# Side-chain replacements in a minibinder against a Micrococcales VOC family protein

The target is a VOC family protein from Micrococcales.

Target sequence: MSISSVPSSRTALLRDMHHVGYVVDDLEAAVAAAVRTTGAGPFFYSEHVQLGEVTSGGAPATFDHSSAIGQLGDTRVEFMVVHDSAPRTVSENMATPRTPALHHIAWAVDDWDLVVGTLEREGAPSYMQARFGTMHTSYHDATHLFGHHVEVHHRTPDFEAFFNMVRDASLHWDGSDSFRALAL

Starting 90-residue binder: MKKLYVDLKNLKPGKTGYLEIDDKGNIKAKGYKLEEIPEDFIEALLEVQKKLKDEKELKEFLKNPKEYIEKKYGLNIPEDVSFIVYETRR

The two are predicted to dock like this:
């Protein structure tokens, strides 16, 4: 059977798992533990990430968080510290009984509207959308489907470049300088 | 110390690679030899790196790096070329 005979409409599904996101109390401590136990990294971080066009339920919102991302083998790990949000439902969707905790898996997608619409039809409508520069993201409570939340990232050249940098920094990395600040 | 990372995806069609420029102007390159990259682009990147210590210039650059370089240096930056600034501890 040729794979080319499979309808490309299957690419509208969540196919390309991209990174795993954890909620933590302290970014640098979480990064240090990941470096020691898995060899992930180096990590690139931003405190109080400057998000643009934040919406929840289609209305203007805010989401104040800090984030660190690093390469782990063929995938990536994100640590988040959640500080505050408006409306509160955004940060409440990020809450866990304890930290550190797995919160979401992120997918990179080409057809944003189709994927977001599919999640909505499956009972996981977006509770937050935002931009980070030109990168676009959407968060969904998909716990009834997967036992975790889903983040959808639109695959753009800037998205790919950022994660290419993360991967490139990990190649032949000697373990030094594991916690690197992004200029945003 | 600020680092300027430049993803050179499709600078030559179908070719990948990157540049990384430190605050002393040292260039790390992968996937491309420096002579394969237009000299005026390299010169512009070195000038941008010098400006990154200025908070106002950094903020202007980060809003739209391609537009910043195109307007200030008269260059045409291919669509897939991308720019990231990060800091290392020393």
């Amino acid at each position: 059977m040729s794979i080319s005979s499979v309808p490309s409409s299957r690419t509208a599904l969540l196919r390309d798992m991209h990174h795993v996101g954890y909620v933590v109390d302290d970014l640098e401590a979480a990064v240090a533990a990941a470096v020691r136990t898995t060899g992930a990294g180096p990590f690139f971080y931003s405190e109080h990430v400057q998000l643009g066009e934040v919406t929840s339920g289609g209305a203007p919102a805010t989401f104040d968080h800090s984030s660190a991302i690093g390469q782990l083998g063929d995938t990536r790990v994100e640590f988040m510290v959640v500080h505050d949000s408006a409306p509160r439902t955004v940060s409440e969707n990020m809450a866990t009984p304890r930290t550190p905790a797995l919160h979401h898996i992120a997918w990179a997608v080409d057809d944003w509207d189709l994927v977001v619409g599919t999640l909505e039809r499956e009972g996981a409508p977006s509770y937050m959308q935002a931009r980070f520069g030109t990168m676009h993201t959407s968060y969904h409570d998909a716990t009834h489907l997967f036992g975790h939340h889903v983040e959808v990232h639109h695959r753009t050249p800037d998205f790919e470049a950022f994660f290419n940098m993360v991967r490139d920094a990990s190649l032949h990395w000697d373990g030094s300088d594991s916690f690197r600040a992004l200029a945003l | 110390m600020k680092k300027l990372y430049v993803d050179l995806k499709n600078l030559k069609p179908g070719k990948t690679g990157y540049l990384e420029i430190d605050d002393k102007g040292n260039i790390k390159a992968k996937g491309y030899k420096l002579e394969e990259i237009p000299e005026d682009f390299i010169e512009a990147l070195l000038e941008v790196q010098k400006k990154l210590k200025d908070e106002k210039e950094l903020k202007e650059f980060l809003k739209n790096p391609k537009e910043y370089i195109e307007k200030k240096y008269g260059l045409n930056i291919p669509e897939d070329v991308s720019f990231i600034v990060y800091e290392t501890r020393r």

All structures and outcomes here come from computational prediction, and no binding was measured.

## Step 1: S82R, V85Y, R89K

Binder Ser82 hydrogen-bonds to target Asp158, and Val85 pairs backbones with target Ala183. Arg89 forms a salt bridge with target Glu28 and a backbone hydrogen bond to Asp177.

The variant performs about equally in silico and is not adopted. Arg82 gains a salt bridge to target Asp158, while Tyr85 and Lys89 preserve the Ala183 and Glu28 contacts. Binder Arg90 takes over the Asp177 bond, and Leu58 leaves target Ala183. Gains and losses may cancel.

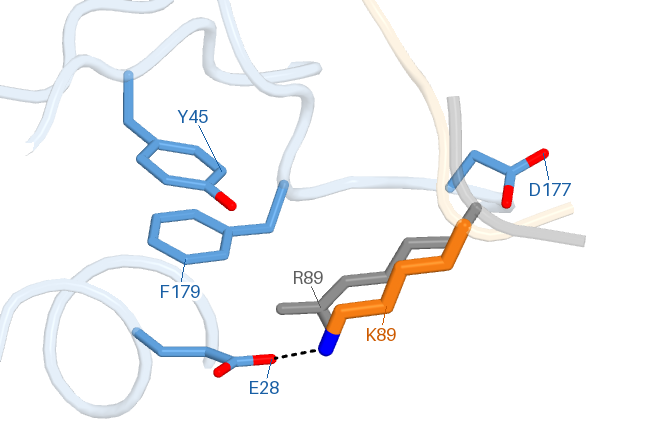
R89K near target Glu28 and Asp177, with the old side chain gray, the new one orange and target residues blue. Only one of the repeated predictions is pictured each time, with dashes for its possible hydrogen bonds; a bond that most other predictions lack is treated as absent in the text.

## Step 2: D80M, E87P

Binder Asp80, in a loop, grazes target Pro157. Glu87, in strand 4, shares a backbone hydrogen bond with target Ala181.

The modelled interface deteriorates sharply, leaving no reliable pose. Proline lacks an amide hydrogen and fits strands poorly, so it may disrupt the pairing, although Met80 could contribute.

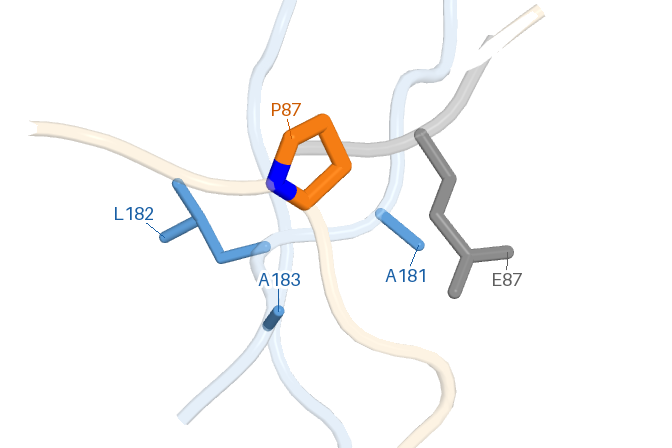
E87P overlaid on the earlier pose, beside target Ala181, Leu182 and Ala183.

## Step 3: L62Y, D80K, E87D

Binder Leu62, in helix 2, rests against target Ala183 and Leu184. Asp80 and Glu87 lie by target Pro157 and Ala181, respectively.

This combination underperforms badly in silico. Lys80 touches target Pro157 and Asp87 keeps the backbone bond, but Tyr62 reaches only Leu184, and binder Thr88 loses target Asp177. These modest changes do not fully explain the decline.

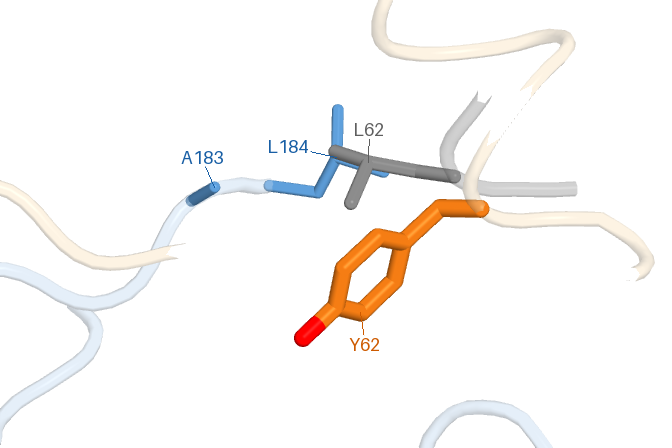
L62Y beside target Ala183 and Leu184.

## Step 4: Y5I, N10D

In strand 1, binder Tyr5 lies against target Met165 and hydrogen-bonds to Asp168. Binder Asn10 has no stable contact.

The variant underperforms by a wide margin, and its placement is uncertain. Isoleucine may be too short to cover this part of the target helix, though the added charge at position 10 could also matter.

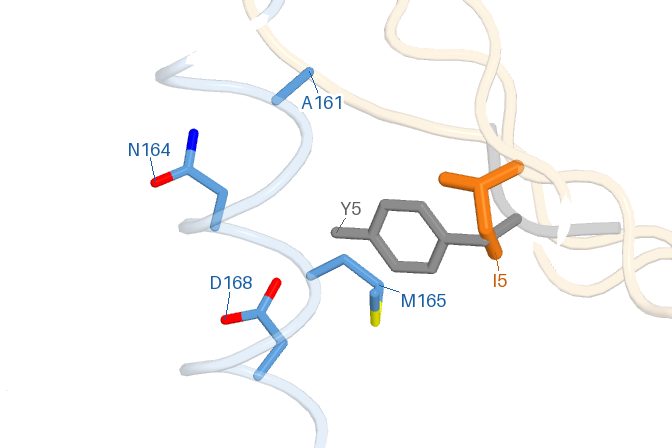
Y5I near target Met165 and Asp168.

## Step 5: Y5W, S82F

These replacements remove the hydroxyls of binder Tyr5 and Ser82, which hydrogen-bond to target Asp168 and Asp158, respectively.

The modelled interface improves, and the variant becomes the working design. Trp5 lies against target Met165 and Asp168, while Phe82 covers Pro157, Asp158 and Ala161. Broader aromatic packing probably outweighs the lost hydrogen bonds, but the two contributions cannot be separated.

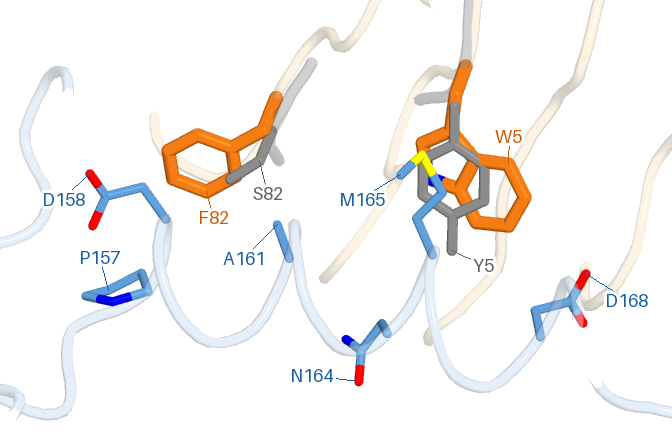
Y5W and S82F among target Pro157, Asp158, Ala161, Met165 and Asp168.

## Step 6: D7V, Y86E

Binder Asp7 touches target Ala161. Tyr86, in strand 4, nestles among target Phe44, Met165, Arg180 and Leu182.

A large deterioration follows, with no dependable pose. Placing a carboxylate in the ring's largely nonpolar surroundings is a likely cause, although Val7 is not tested alone.

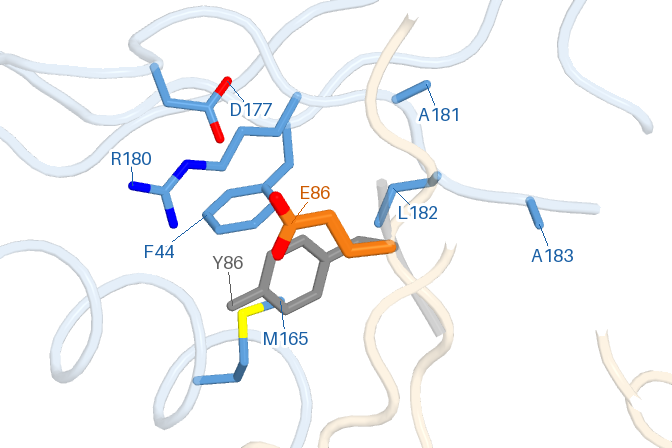
Y86E among target Phe44, Met165, Arg180 and Leu182.

## Step 7: D7E, E87V

Binder Asp7, against target Ala161, is lengthened, and Glu87, paired with target Ala181, becomes branched and nonpolar.

In silico the pair underperforms severely and cannot be placed with confidence. Valine can still form backbone hydrogen bonds, so the earlier contacts offer no clear explanation.

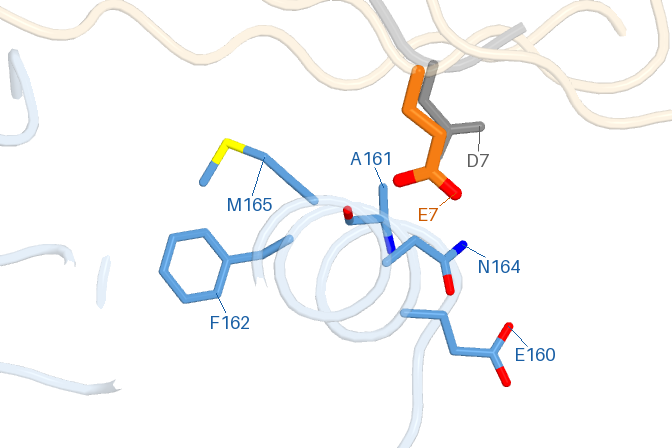
D7E overlaid on the earlier pose, near target Ala161 and Asn164.

## Step 8: L62F, Y86V, E87I

Binder Leu62 touches target Ala183 and Leu184, Tyr86 occupies the patch around target Phe44, and Glu87 pairs with target Ala181.

The modelled interface deteriorates greatly, and no convincing pose emerges. Valine is nonpolar but probably too small to substitute for the ring; either accompanying replacement may add to the loss.

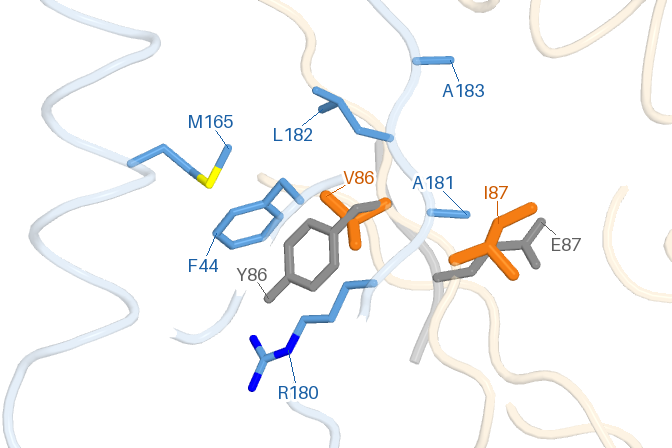
Y86V and E87I near target Phe44, Met165 and Ala181.

## Step 9: Y18E, E87P

Binder Tyr18, in strand 2, leans on target Asp168, while Glu87 bonds to the backbone of target Ala181.

The result underperforms heavily, without a trustworthy pose. Charge repulsion from target Asp168 and distortion of the strand by proline are both plausible.

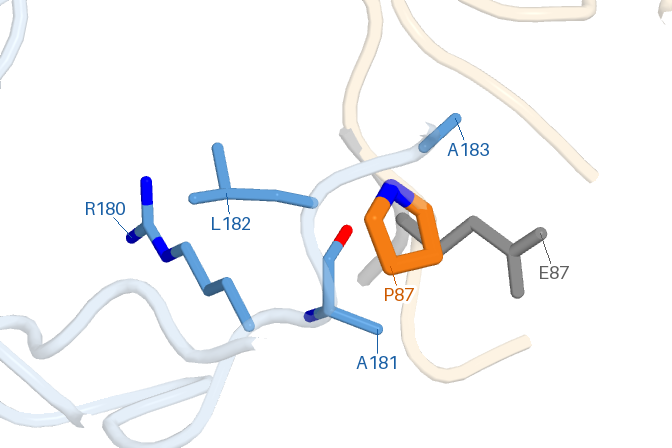
E87P superposed on the earlier pose, alongside target Arg180, Ala181 and Leu182.

## Step 10: V85L, Y86I

Binder Val85 pairs with and rests on target Ala183. Its neighbour Tyr86 contacts target Phe44, Met165, Arg180 and Leu182.

The modelled interface deteriorates drastically, with the binder's position unresolved. Isoleucine presumably cannot span the tyrosine's partners, and leucine favors strands less than valine does.

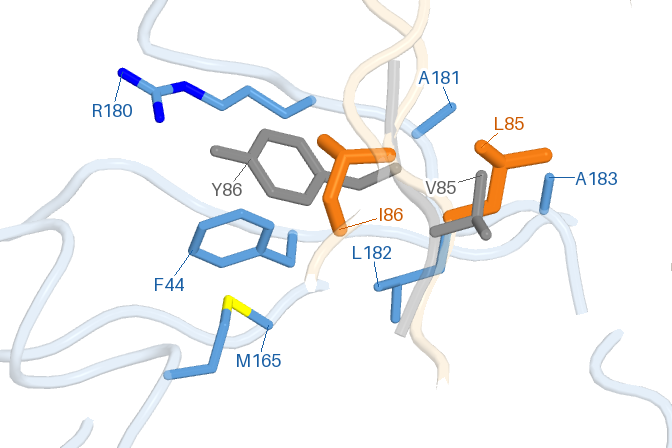
V85L and Y86I near target Phe44, Met165 and Ala183.

## Step 11: Y18E, L62N

Binder Tyr18 contacts target Asp168, and Leu62 covers target Ala183 and Leu184.

The variant falls far short of the working design in silico. Glu18 sits close to the like-charged target Asp168. Asn62 hydrogen-bonds to the target Ala183 backbone and still touches Leu184, but this apparently does not offset the repulsion and reduced nonpolar packing.

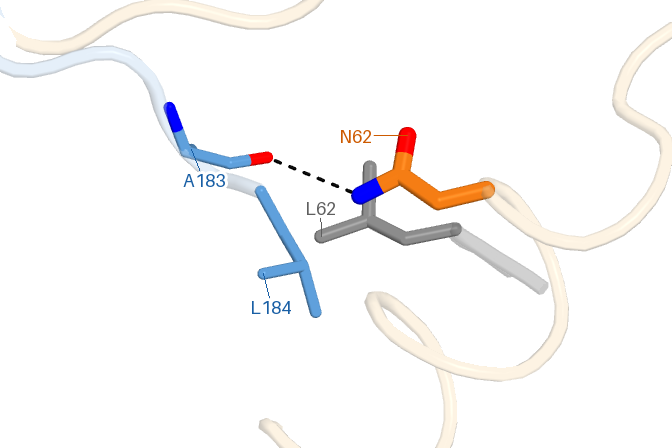
L62N next to target Ala183 and Leu184.

## Step 12: Y86I, T88W

Binder Tyr86 sits against the target's Phe44 patch, and Thr88 touches target Asp177 and Arg180.

Again the modelled interface deteriorates steeply, yielding no credible pose. Loss of the ring at position 86 is the recurring suspect, though tryptophan might also crowd its neighbours.

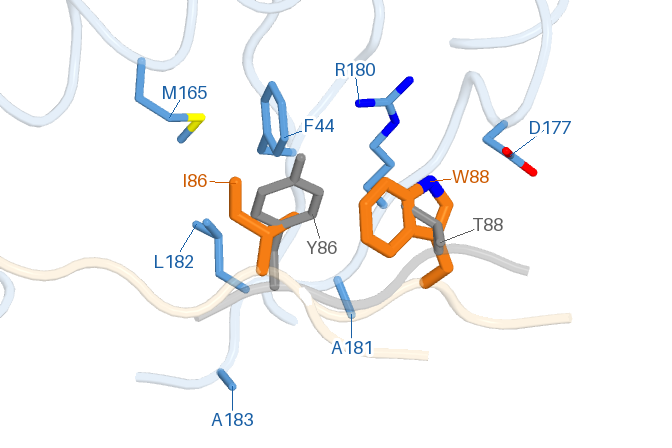
Y86I and T88W near target Phe44, Asp177 and Arg180.

## Step 13: Y18G, L58R, L62M

Binder Tyr18 touches target Asp168. In helix 2, Leu58 and Leu62 both meet target Ala183, and Leu62 also reaches Leu184.

The variant strongly underperforms in silico, and its pose shifts. Gly18 and Arg58 make no lasting contact, while Met62 moves onto target Ala181 and Leu182. Binder Pro65 and Phe82 gain contacts, but Trp5, Asp7 and Lys9 lose target Met165, Ala161 and Glu160, respectively. The replaced residues may together hold strand 1 in position.

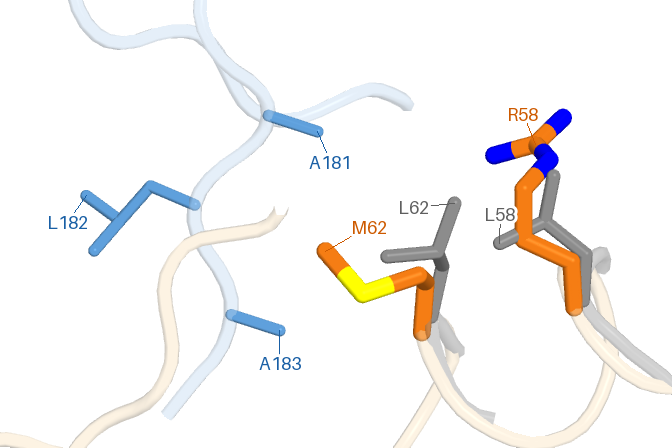
L58R and L62M near target Ala181, Leu182 and Ala183, with the old binder overlaid on the new pose.

## Step 14: D7E, V85I

Binder Asp7 touches target Ala161, and Val85 pairs with target Ala183. Each gains one carbon.

This variant outperforms the working design in silico and replaces it. Glu7 adds a hydrogen bond to target Asn164, probably through its longer reach. Ile85 keeps the Ala183 contacts and the branching that suits a strand. Binder Tyr18 moves from target Asp168 to Asn164. Because D7E is tolerated here, E87V becomes the likelier cause of the loss in step 7.

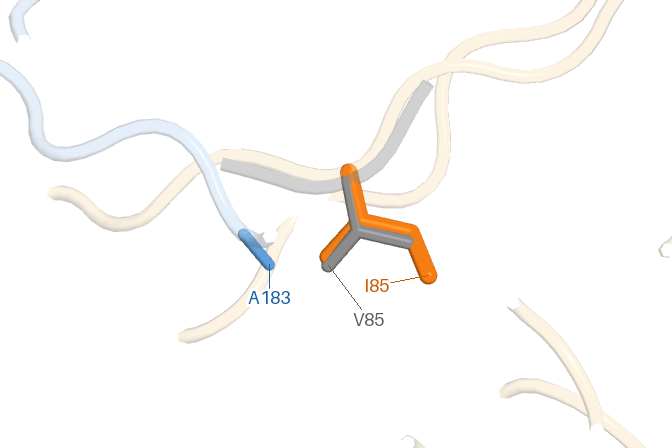
V85I against target Ala183.

## Step 15: K3I, D80E, T88M

Binder Lys3 and Asp80 have no persistent target contacts in the working design. Thr88 rests on target Asp177 and Arg180.

The modelled interface improves, and all three replacements are carried forward. Ile3 and Glu80 likewise make no regular contact, and Met88 keeps the same partners, so the contacts do not explain the gain. Methionine may fit more closely, or isoleucine may stabilize strand 1.

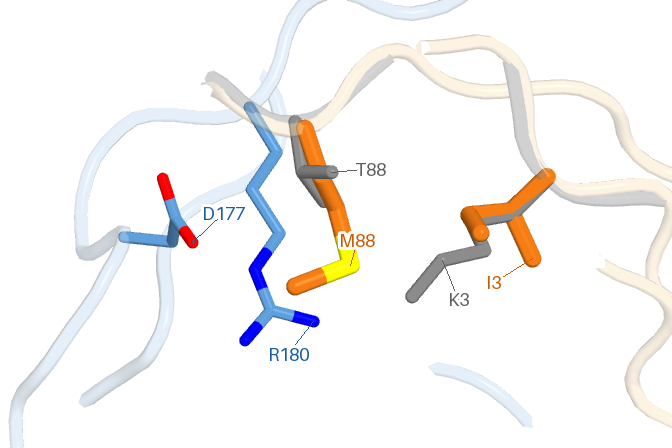
K3I and T88M, with target Asp177 and Arg180.

## Step 16: I85T, M88R

Binder Ile85 pairs with target Ala183, while Met88 lies against target Asp177 and Arg180.

The variant underperforms in silico and is set aside. Thr85 retains the contacts but offers less nonpolar surface. Arg88 forms a salt bridge with target Asp177 yet also approaches the positive Arg180, which may cancel the benefit.

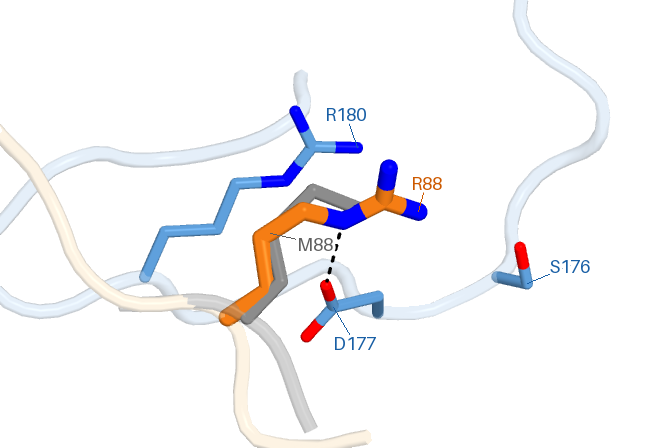
M88R near target Asp177 and Arg180.

## Step 17: L62R, E87P

Binder Leu62 covers target Ala183 and Leu184, and Glu87 both touches and pairs with target Ala181.

The deterioration of the modelled interface is large, and no pose is well defined. Proline probably disturbs the pairing, while arginine brings charge to a nonpolar contact.

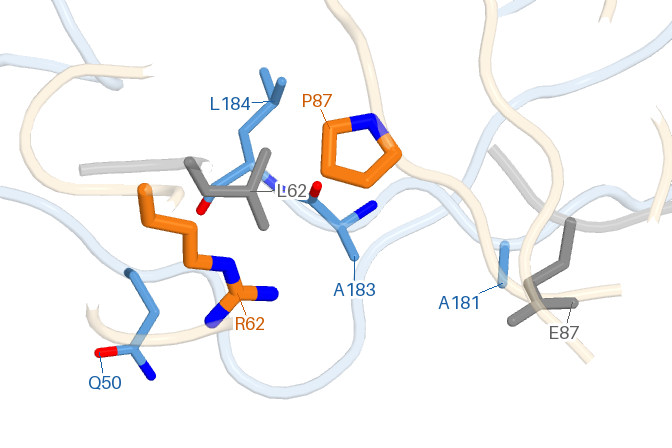
L62R and E87P near target Ala181, Ala183 and Leu184.

## Final design

The best design, from step 15, carries K3I, Y5W, D7E, D80E, S82F, V85I and T88M. It far outperforms the starting binder in silico, and its interface is confidently predicted.

Final sequence: MKILWVELKNLKPGKTGYLEIDDKGNIKAKGYKLEEIPEDFIEALLEVQKKLKDEKELKEFLKNPKEYIEKKYGLNIPEEVFFIIYEMRR

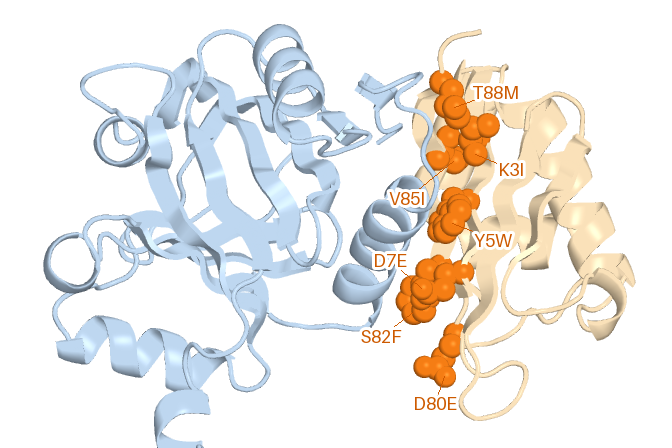
The final complex, with the target pale blue, the binder pale orange and the changed side chains as orange spheres.

## What the predictions favor

The predictions favor a binder strand whose positions 85 and 87 pair with the backbone of target Ala183 and Ala181. Suitable side chains are branched, nonpolar Ile85, aromatic Tyr86 against the target's Phe44 patch, Glu87, and uncharged Met88 beside target Asp177 and Arg180. Binder Leu62 covers target Ala183 and Leu184.

Along the target helix, the favored binder packs Trp5, Phe82 and Ile84 against the surface from Pro157 to Asp168, with Glu7 and Tyr18 at target Asn164. Binder Lys9, Lys30 and Arg89 form salt bridges with target Glu160, Asp168 and Glu28, respectively.

The models argue against smaller or charged side chains at binder position 86, proline in the paired strand, and like charges beside target Asp168 or Arg180. Every variant replacing binder Tyr18, Leu62, Tyr86 or Glu87 fares far worse in silico, although none of these replacements is tested alone.